Student: Which surface does this nanobody cover on its target, a carbohydrate-binding domain-containing protein from Bacillota?

The target is: MTEYITGIFAQLPAWDDVAALPIDNFHWIALRGSQKPKAFAKFCGVLSKGLFARLWCFESEPKTVYTERDDPVYKDSCLELFLQPVVGRREYVNIEANSKGVFLSQFGKGRMRRDYLKQLTPLAPEVTVFQSGEGKNAAWGVEIFVPDSLISELYRVDYHTAPGVIKGNFYKCADAAATPHYAAAFPVGDAVLGFHNPGAFGKIILR

The starting binder is: QVQLVESGGGLVQPGRSLRLSCAASGYSISNKAMAWYRQAPGKQRELVASIYSHGSTGYADSVKGRFTISRDNGKNTVYLQMNSLKPEDTAVYYCNVKWTDYWGQGTQVTVSS

This is the structural model for those sequences.
Amino acid sequence: MTEYITGIFAQLPAWDDVAALPIDNFHWIALRGSQKPKAFAKFCGVLSKGLFARLWCFESEPKTVYTERDDPVYKDSCLELFLQPVVGRREYVNIEANSKGVFLSQFGKGRMRRDYLKQLTPLAPEVTVFQSGEGKNAAWGVEIFVPDSLISELYRVDYHTAPGVIKGNFYKCADAAATPHYAAAFPVGDAVLGFHNPGAFGKIILR
Amino acid sequence: QVQLVESGGGLVQPGRSLRLSCAASGYSISNKAMAWYRQAPGKQRELVASIYSHGSTGYADSVKGRFTISRDNGKNTVYLQMNSLKPEDTAVYYCNVKWTDYWGQGTQVTVSS
Repeated sequence: MTEYITGIFAQLPAWDDVAALPIDNFHWIALRGSQKPKAFAKFCGVLSKGLFARLWCFESEPKTVYTERDDPVYKDSCLELFLQPVVGRREYVNIEANSKGVFLSQFGKGRMRRDYLKQLTPLAPEVTVFQSGEGKNAAWGVEIFVPDSLISELYRVDYHTAPGVIKGNFYKCADAAATPHYAAAFPVGDAVLGFHNPGAFGKIILR
Repeated sequence: QVQLVESGGGLVQPGRSLRLSCAASGYSISNKAMAWYRQAPGKQRELVASIYSHGSTGYADSVKGRFTISRDNGKNTVYLQMNSLKPEDTAVYYCNVKWTDYWGQGTQVTVSS
């Protein structure tokens, strides 16, 4: 699966109206471990406002060591949004958050030579957390808002969310947890370690 | 010749409001992203607010909820409504055409009791 068809709306809908995308392509199992928590993403656009994501996973005791913006939260239990929203531009934005809503965010063309968003602009994505269920059915998640203004500042273009096709991926990881795991919504493959693989980004179709 | 002329600055007490204007001449702002920046003594110039050609806006966290950027394309003018002013808002405020070297001369805003 390399495409995800979703909506573009005049205002943010109820999330029940947005199709879920499972984050269930586990990678590097032989090297890093075999835990497979269920995880899901929802994504949509709001006309001339921005891009909205809702990610969640069924993980009852998420690791949450990091507390400051731009800490290496990928070492915690972590949900991740990677977006390449501007047609013809190779740069992508990664937003990675732990279960307390602490996040890092960066901009660049690949794993190397990335800038943190706060070094480029005083504008920021909005990241909020939620929890549901109890015990073994406990879930945690994040809602992420990427405003058109943030995209405009990062790419230095006059961007607005509109119907069309953008690229991206959604991940679940826990790099330094007792039971590490790495999952992607669109497969990345096992040949090269890491989620910084824009060649493996899927199509996100806003219609 | 392109000119951006700011007006509306002044000395006000904390909690009060000011409205800044930036009138452009020799250049149409209708399809352009516009911004307000500010610079306090001894500090770097910082982005305050942006407005894009399609009407979306962005704000620095320090002013979000208190300041509003707007435009009137018919008057070729950009505005900054500044409410609930604080002493830390004291600065010279500059109008800018985003991603160009077109800047206004600045207007001083001083918030002091």

Tutor: It covers a helix bearing Ser149, Ser152 and Glu153, the following loop from Arg156 to His160, and a neighboring loop at Pro122. Numbering is sequential along each chain, with no antibody scheme. All structures are computed, and every effect comes from comparing predicted interfaces rather than from measurement.

Student: With the starting binder as the reference, what does Asn31Ser do in its CDR1?

Tutor: It is predicted to be tolerated, with no real change. Neither side chain keeps a contact with the target, and the reference stays.

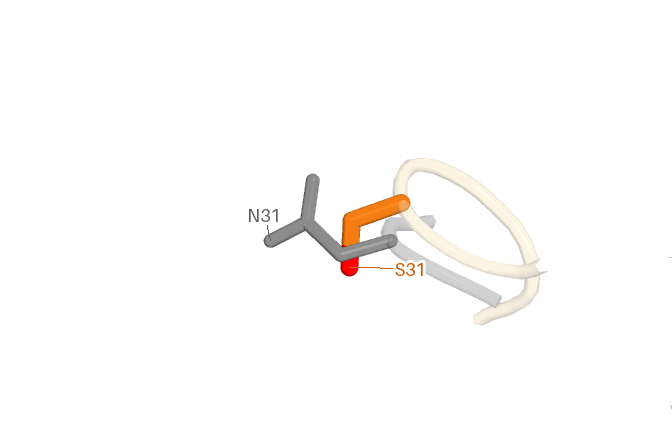
Asn31Ser, with no target residue near enough to draw; close-ups show old side chains in gray, new ones in orange and target residues in blue. Here and below, any dashes link polar atoms that lie close in one sampled model; the discussion ignores those that don't recur across predictions.

Student: What about His54Gln + Trp99Asp, in CDR2 and CDR3?

Tutor: The modelled interface deteriorates sharply, and no reliable pose emerges. The binder's His54 lay against target His160, and its Trp99 against Ser152, Arg156 and Val157. Trading a broad ring for a small acid near an already acidic surface could be costly, but either swap may be responsible.

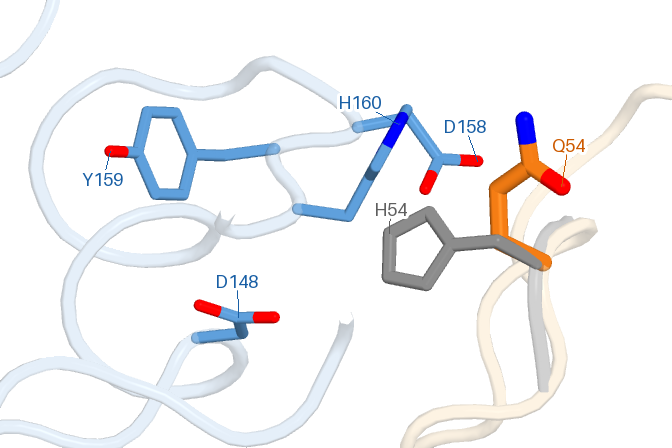
His54Gln laid onto the reference pose, near target Asp148, Asp158 and His160.

Student: And Ser53Arg + Ser56Arg, both in CDR2?

Tutor: That is predicted to be severely damaging, leaving the binder's placement uncertain. Its Ser53 hydrogen-bonded to target Asp158 through both backbone and side chain, while Ser56 grazed Ser48 and Asp148. Arginine complements aspartate in charge, but may be too long here.

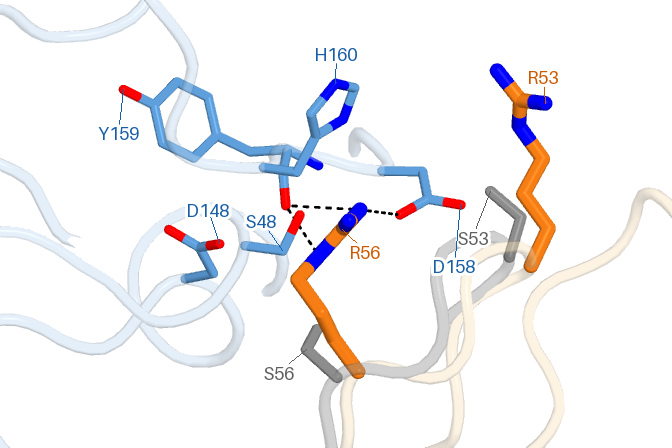
Ser53Arg + Ser56Arg, with target Ser48, Asp148 and Asp158.

Student: How does Tyr52Phe + Ser56Arg fare in the same loop?

Tutor: The modelled interface deteriorates drastically, with no dependable pose. The binder's Tyr52 rested on target Ser149, Ser152 and Asp158 and hydrogen-bonded to Glu153. Phenylalanine lacks the hydroxyl for that bond, but Ser56Arg is present again, so we cannot blame the missing hydroxyl.

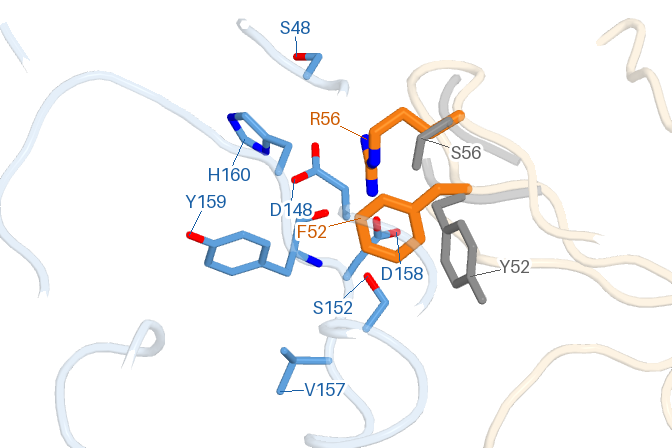
Tyr52Phe + Ser56Arg laid onto the reference pose, near target Asp148, Ser152 and Asp158.

Student: What does Ser28Asn do in CDR1?

Tutor: The modelled interface is essentially unchanged. Neither residue engages the target steadily, so the reference stays.

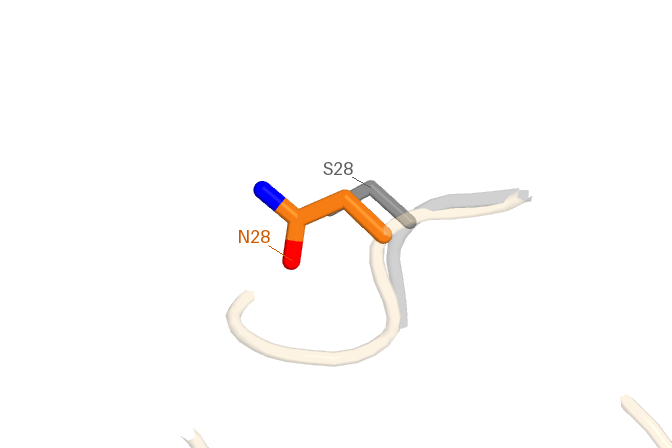
Ser28Asn, with no target residue near enough to draw.

Student: And Asn31Ser + Tyr59Thr, in CDR1 and CDR2?

Tutor: This pair is predicted to be advantageous and becomes the reference. Binder position 31 still makes no lasting contact, and Thr59 brushes target Leu123 just as tyrosine did. Since Asn31Ser alone was neutral, Tyr59Thr is the likelier cause, though the contacts do not show why.

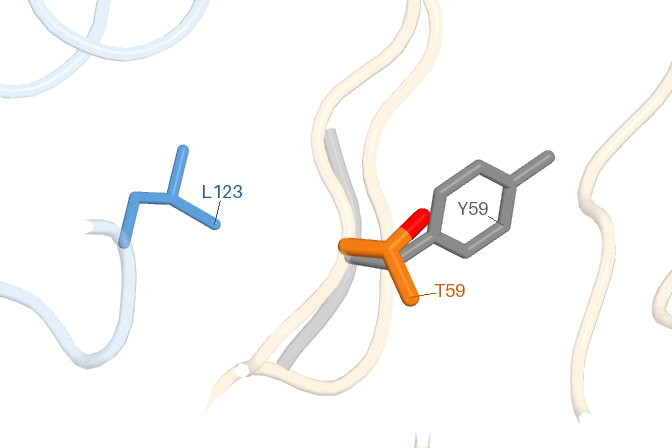
Tyr59Thr beside target Leu123.

Student: What follows from Ser53Ala + Trp99Val?

Tutor: Heavy damage is predicted, and the binder finds no convincing position. Alanine removes the hydroxyl that bonded to target Asp158. Valine is hydrophobic, but much smaller than the tryptophan that spanned Ser152 and Arg156 through Asp158 in this reference. Either loss could matter.

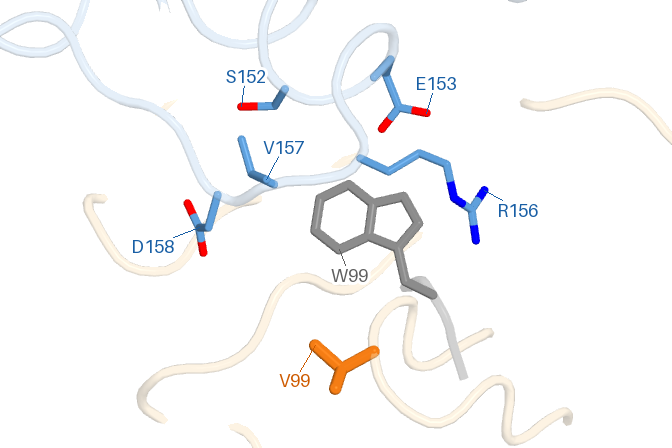
Trp99Val laid onto the reference pose, near target Ser152, Arg156, Val157 and Asp158.

Student: How about Gly58Leu + Trp99Tyr, in CDR2 and CDR3?

Tutor: The modelled interface deteriorates greatly, and the pose becomes unreliable. Tyrosine keeps an aromatic ring but offers less surface than tryptophan. The binder's Gly58 only skimmed target Leu123 and Ser149, and leucine there might crowd them or strain the backbone. The two effects cannot be separated.

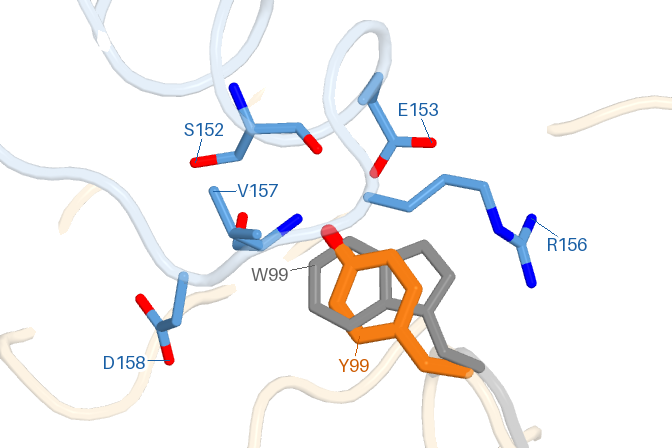
Trp99Tyr laid onto the reference pose, near target Ser152, Arg156 and Val157.

Student: And Ser53Trp alone?

Tutor: It is predicted to be highly damaging, with no trustworthy pose. Here the cause is isolated: a bulky ring replaces the serine bonded to target Asp158. Together with the arginine and alanine variants, this suggests a need for both small size and a hydroxyl.

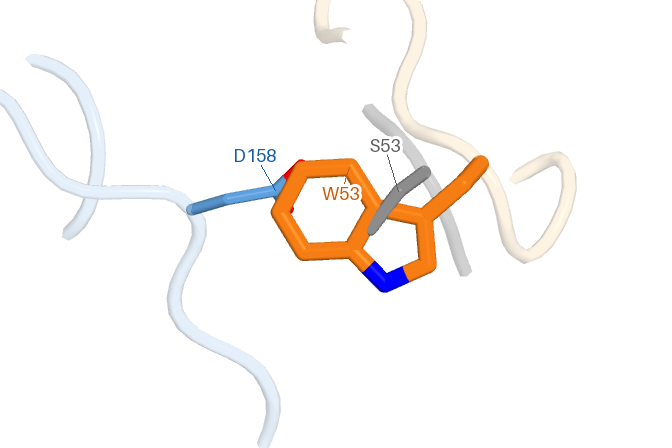
Ser53Trp laid onto the reference pose, beside target Asp158.

Student: What about Tyr52Leu alone?

Tutor: The modelled interface improves, making this the reference. Leucine gives up tyrosine's hydrogen bond to target Glu153 and settles against Asp148 and Ser152. Meanwhile the binder's His54 gains packing with Ser48 and Asp148, plus a hydrogen bond to Asp148. The smaller side chain may let CDR2 sit closer.

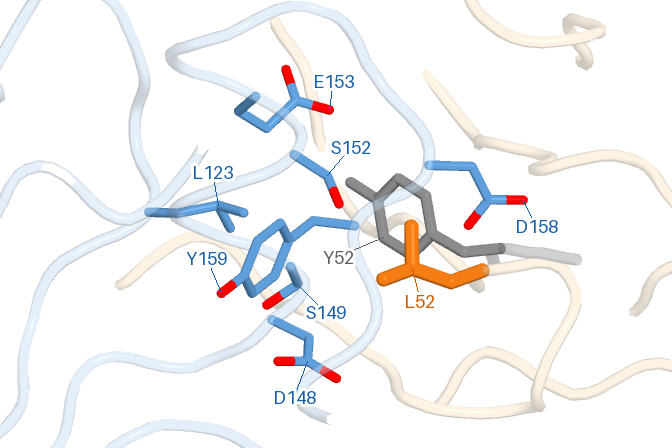
Tyr52Leu, with target Asp148, Ser149, Ser152 and Glu153.

Student: What does Ser50Ala + Ser56Lys do in CDR2?

Tutor: A steep deterioration is predicted, and the pose is no longer credible. The binder's Ser50 lightly touched target Leu123, Ser149 and Glu153; its Ser56 skirted Ser48, Lys49, Asp148 and Ser149. A lysine might be crowded or repelled by Lys49, though losing the hydroxyl at 50 could also contribute.

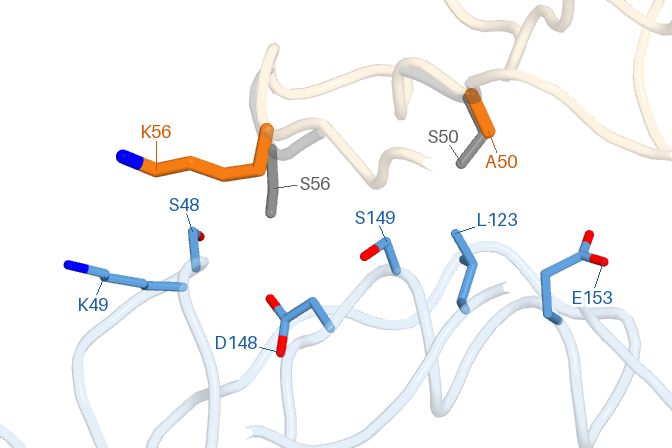
Ser50Ala + Ser56Lys, with target Lys49, Leu123, Ser149 and Glu153.

Student: And Thr59Ser + Lys98Met, in CDR2 and CDR3?

Tutor: These are predicted to be very damaging. The binder's Lys98 formed a salt bridge with target Glu153, which uncharged methionine hardly reaches. Position 59 remains marginal, with serine brushing Pro122 and Leu123. The lost charge pair is the more plausible cause, although it is not isolated.

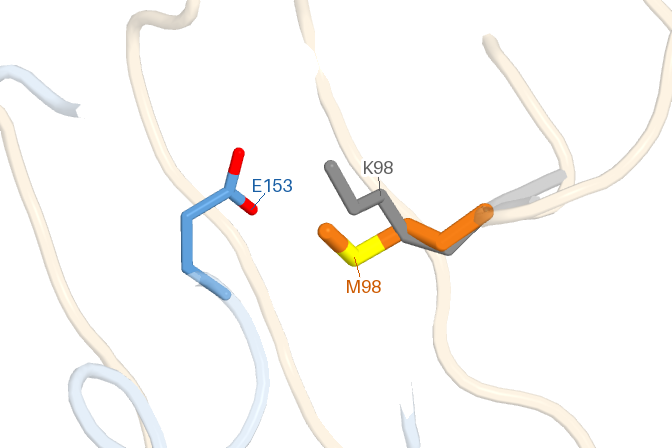
Lys98Met beside target Glu153.

Student: How does Leu52His + Ser56Pro turn out?

Tutor: The modelled interface deteriorates severely, without a well-defined pose. Histidine puts a polar ring where leucine fitted against target Asp148 and Ser152, and proline may distort the CDR2 turn. Each variant replacing the binder's Ser56 has fared badly, but always with a second swap.

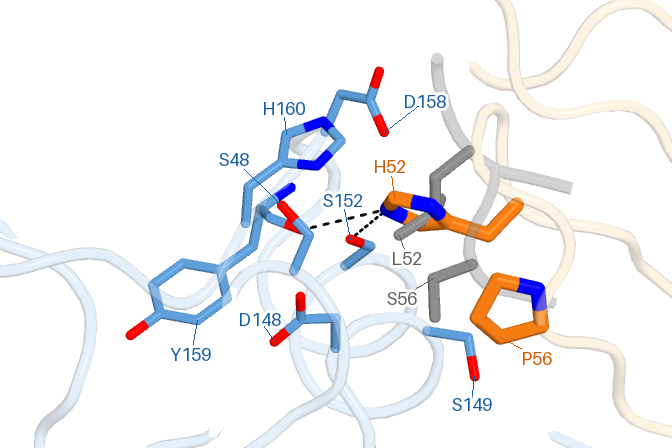
Leu52His + Ser56Pro, with target Ser48, Asp148, Ser149 and Ser152.

Student: What about Leu52Tyr + Asp101Asn, the latter in CDR3?

Tutor: This variant is predicted to be damaging. Tyrosine regains its hydrogen bond to target Glu153, but the binder's His54 loses its Ser48 packing and Asp148 bond, and framework Leu47 loses Leu123. Position 101 has no stable contact either way. This largely mirrors Tyr52Leu, suggesting that the loop's overall fit outweighs one hydrogen bond.

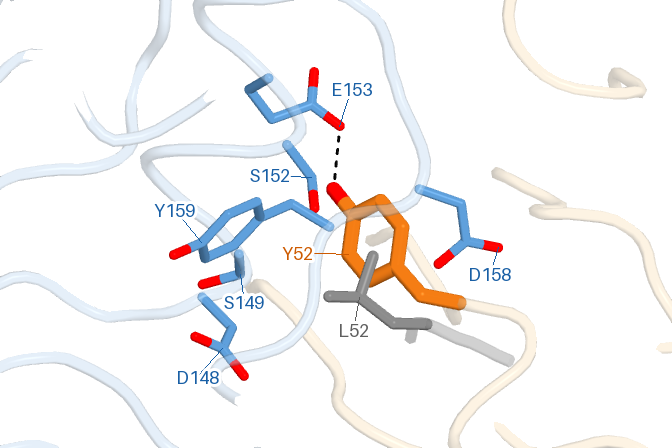
Leu52Tyr, with target Asp148, Ser152, Glu153 and Asp158.

Student: And Ser50Thr + His54Leu in CDR2?

Tutor: The modelled interface improves, and both swaps enter the reference. Thr50 keeps serine's hydroxyl and its light contacts with target Leu123, Ser149 and Glu153. Leu54 still packs against Ser48 and His160, but gives up histidine's Asp148 contacts and its hydrogen bond to the Ser48 backbone. Nonpolar packing may suit this spot, yet the contacts do not explain the gain, and neither swap can take sole credit.

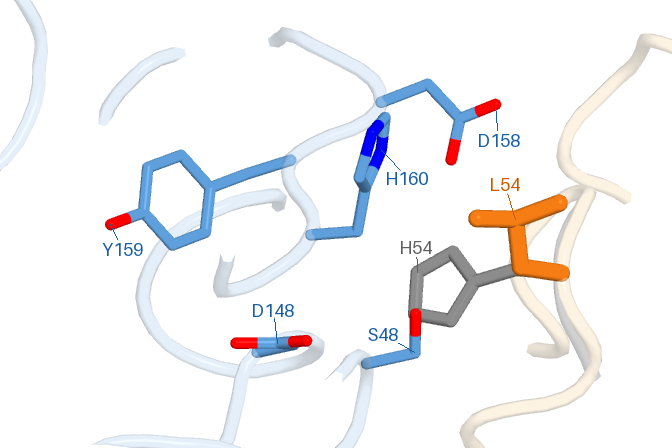
His54Leu, with target Ser48, Asp148 and His160.

Student: Which design is best overall?

Tutor: That last variant, carrying Asn31Ser + Ser50Thr + Tyr52Leu + His54Leu + Tyr59Thr. Its interface is confidently modelled and is predicted to be far better than the starting one.

Its sequence is: QVQLVESGGGLVQPGRSLRLSCAASGYSISSKAMAWYRQAPGKQRELVATILSLGSTGTADSVKGRFTISRDNGKNTVYLQMNSLKPEDTAVYYCNVKWTDYWGQGTQVTVSS

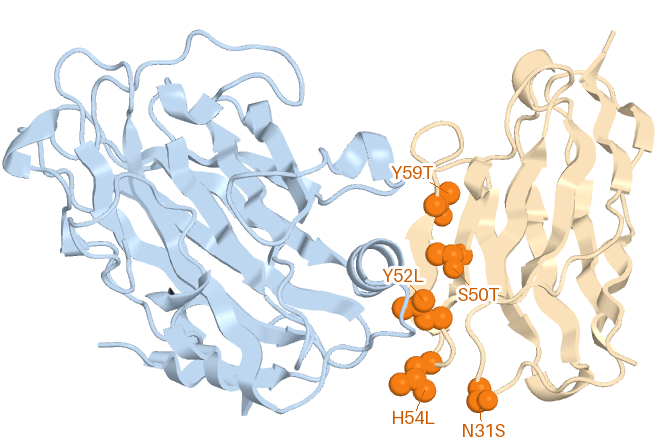
The final complex, with the target in pale blue, the binder in pale orange and side chains differing from the start as orange spheres.

Student: So what does this target want from a binder?

Tutor: The predictions favor a compact CDR2: Leu52 against the target helix, Ser53 hydrogen-bonding to Asp158, and Leu54 against Ser48 and His160, accompanied by threonines at 50 and 59. In CDR3 they favor a positive Lys98 facing Glu153 and a broad Trp99 covering Ser152 and Arg156 through Asp158, although neither was changed alone.

The binder's Thr57 adds a backbone hydrogen bond to target Ser149. From the framework, Leu47 and Ala60 rest on Pro122, and Lys64 forms a salt bridge with Glu126. The CDR1 swaps matter little.

The clearest thing to avoid is bulk at binder position 53, and tyrosine at 52 does less well than leucine. On the weaker evidence of paired swaps, the predictions also disfavor long basic residues or proline at 56, leucine at 58, losing the charge at 98, and smaller side chains at 99.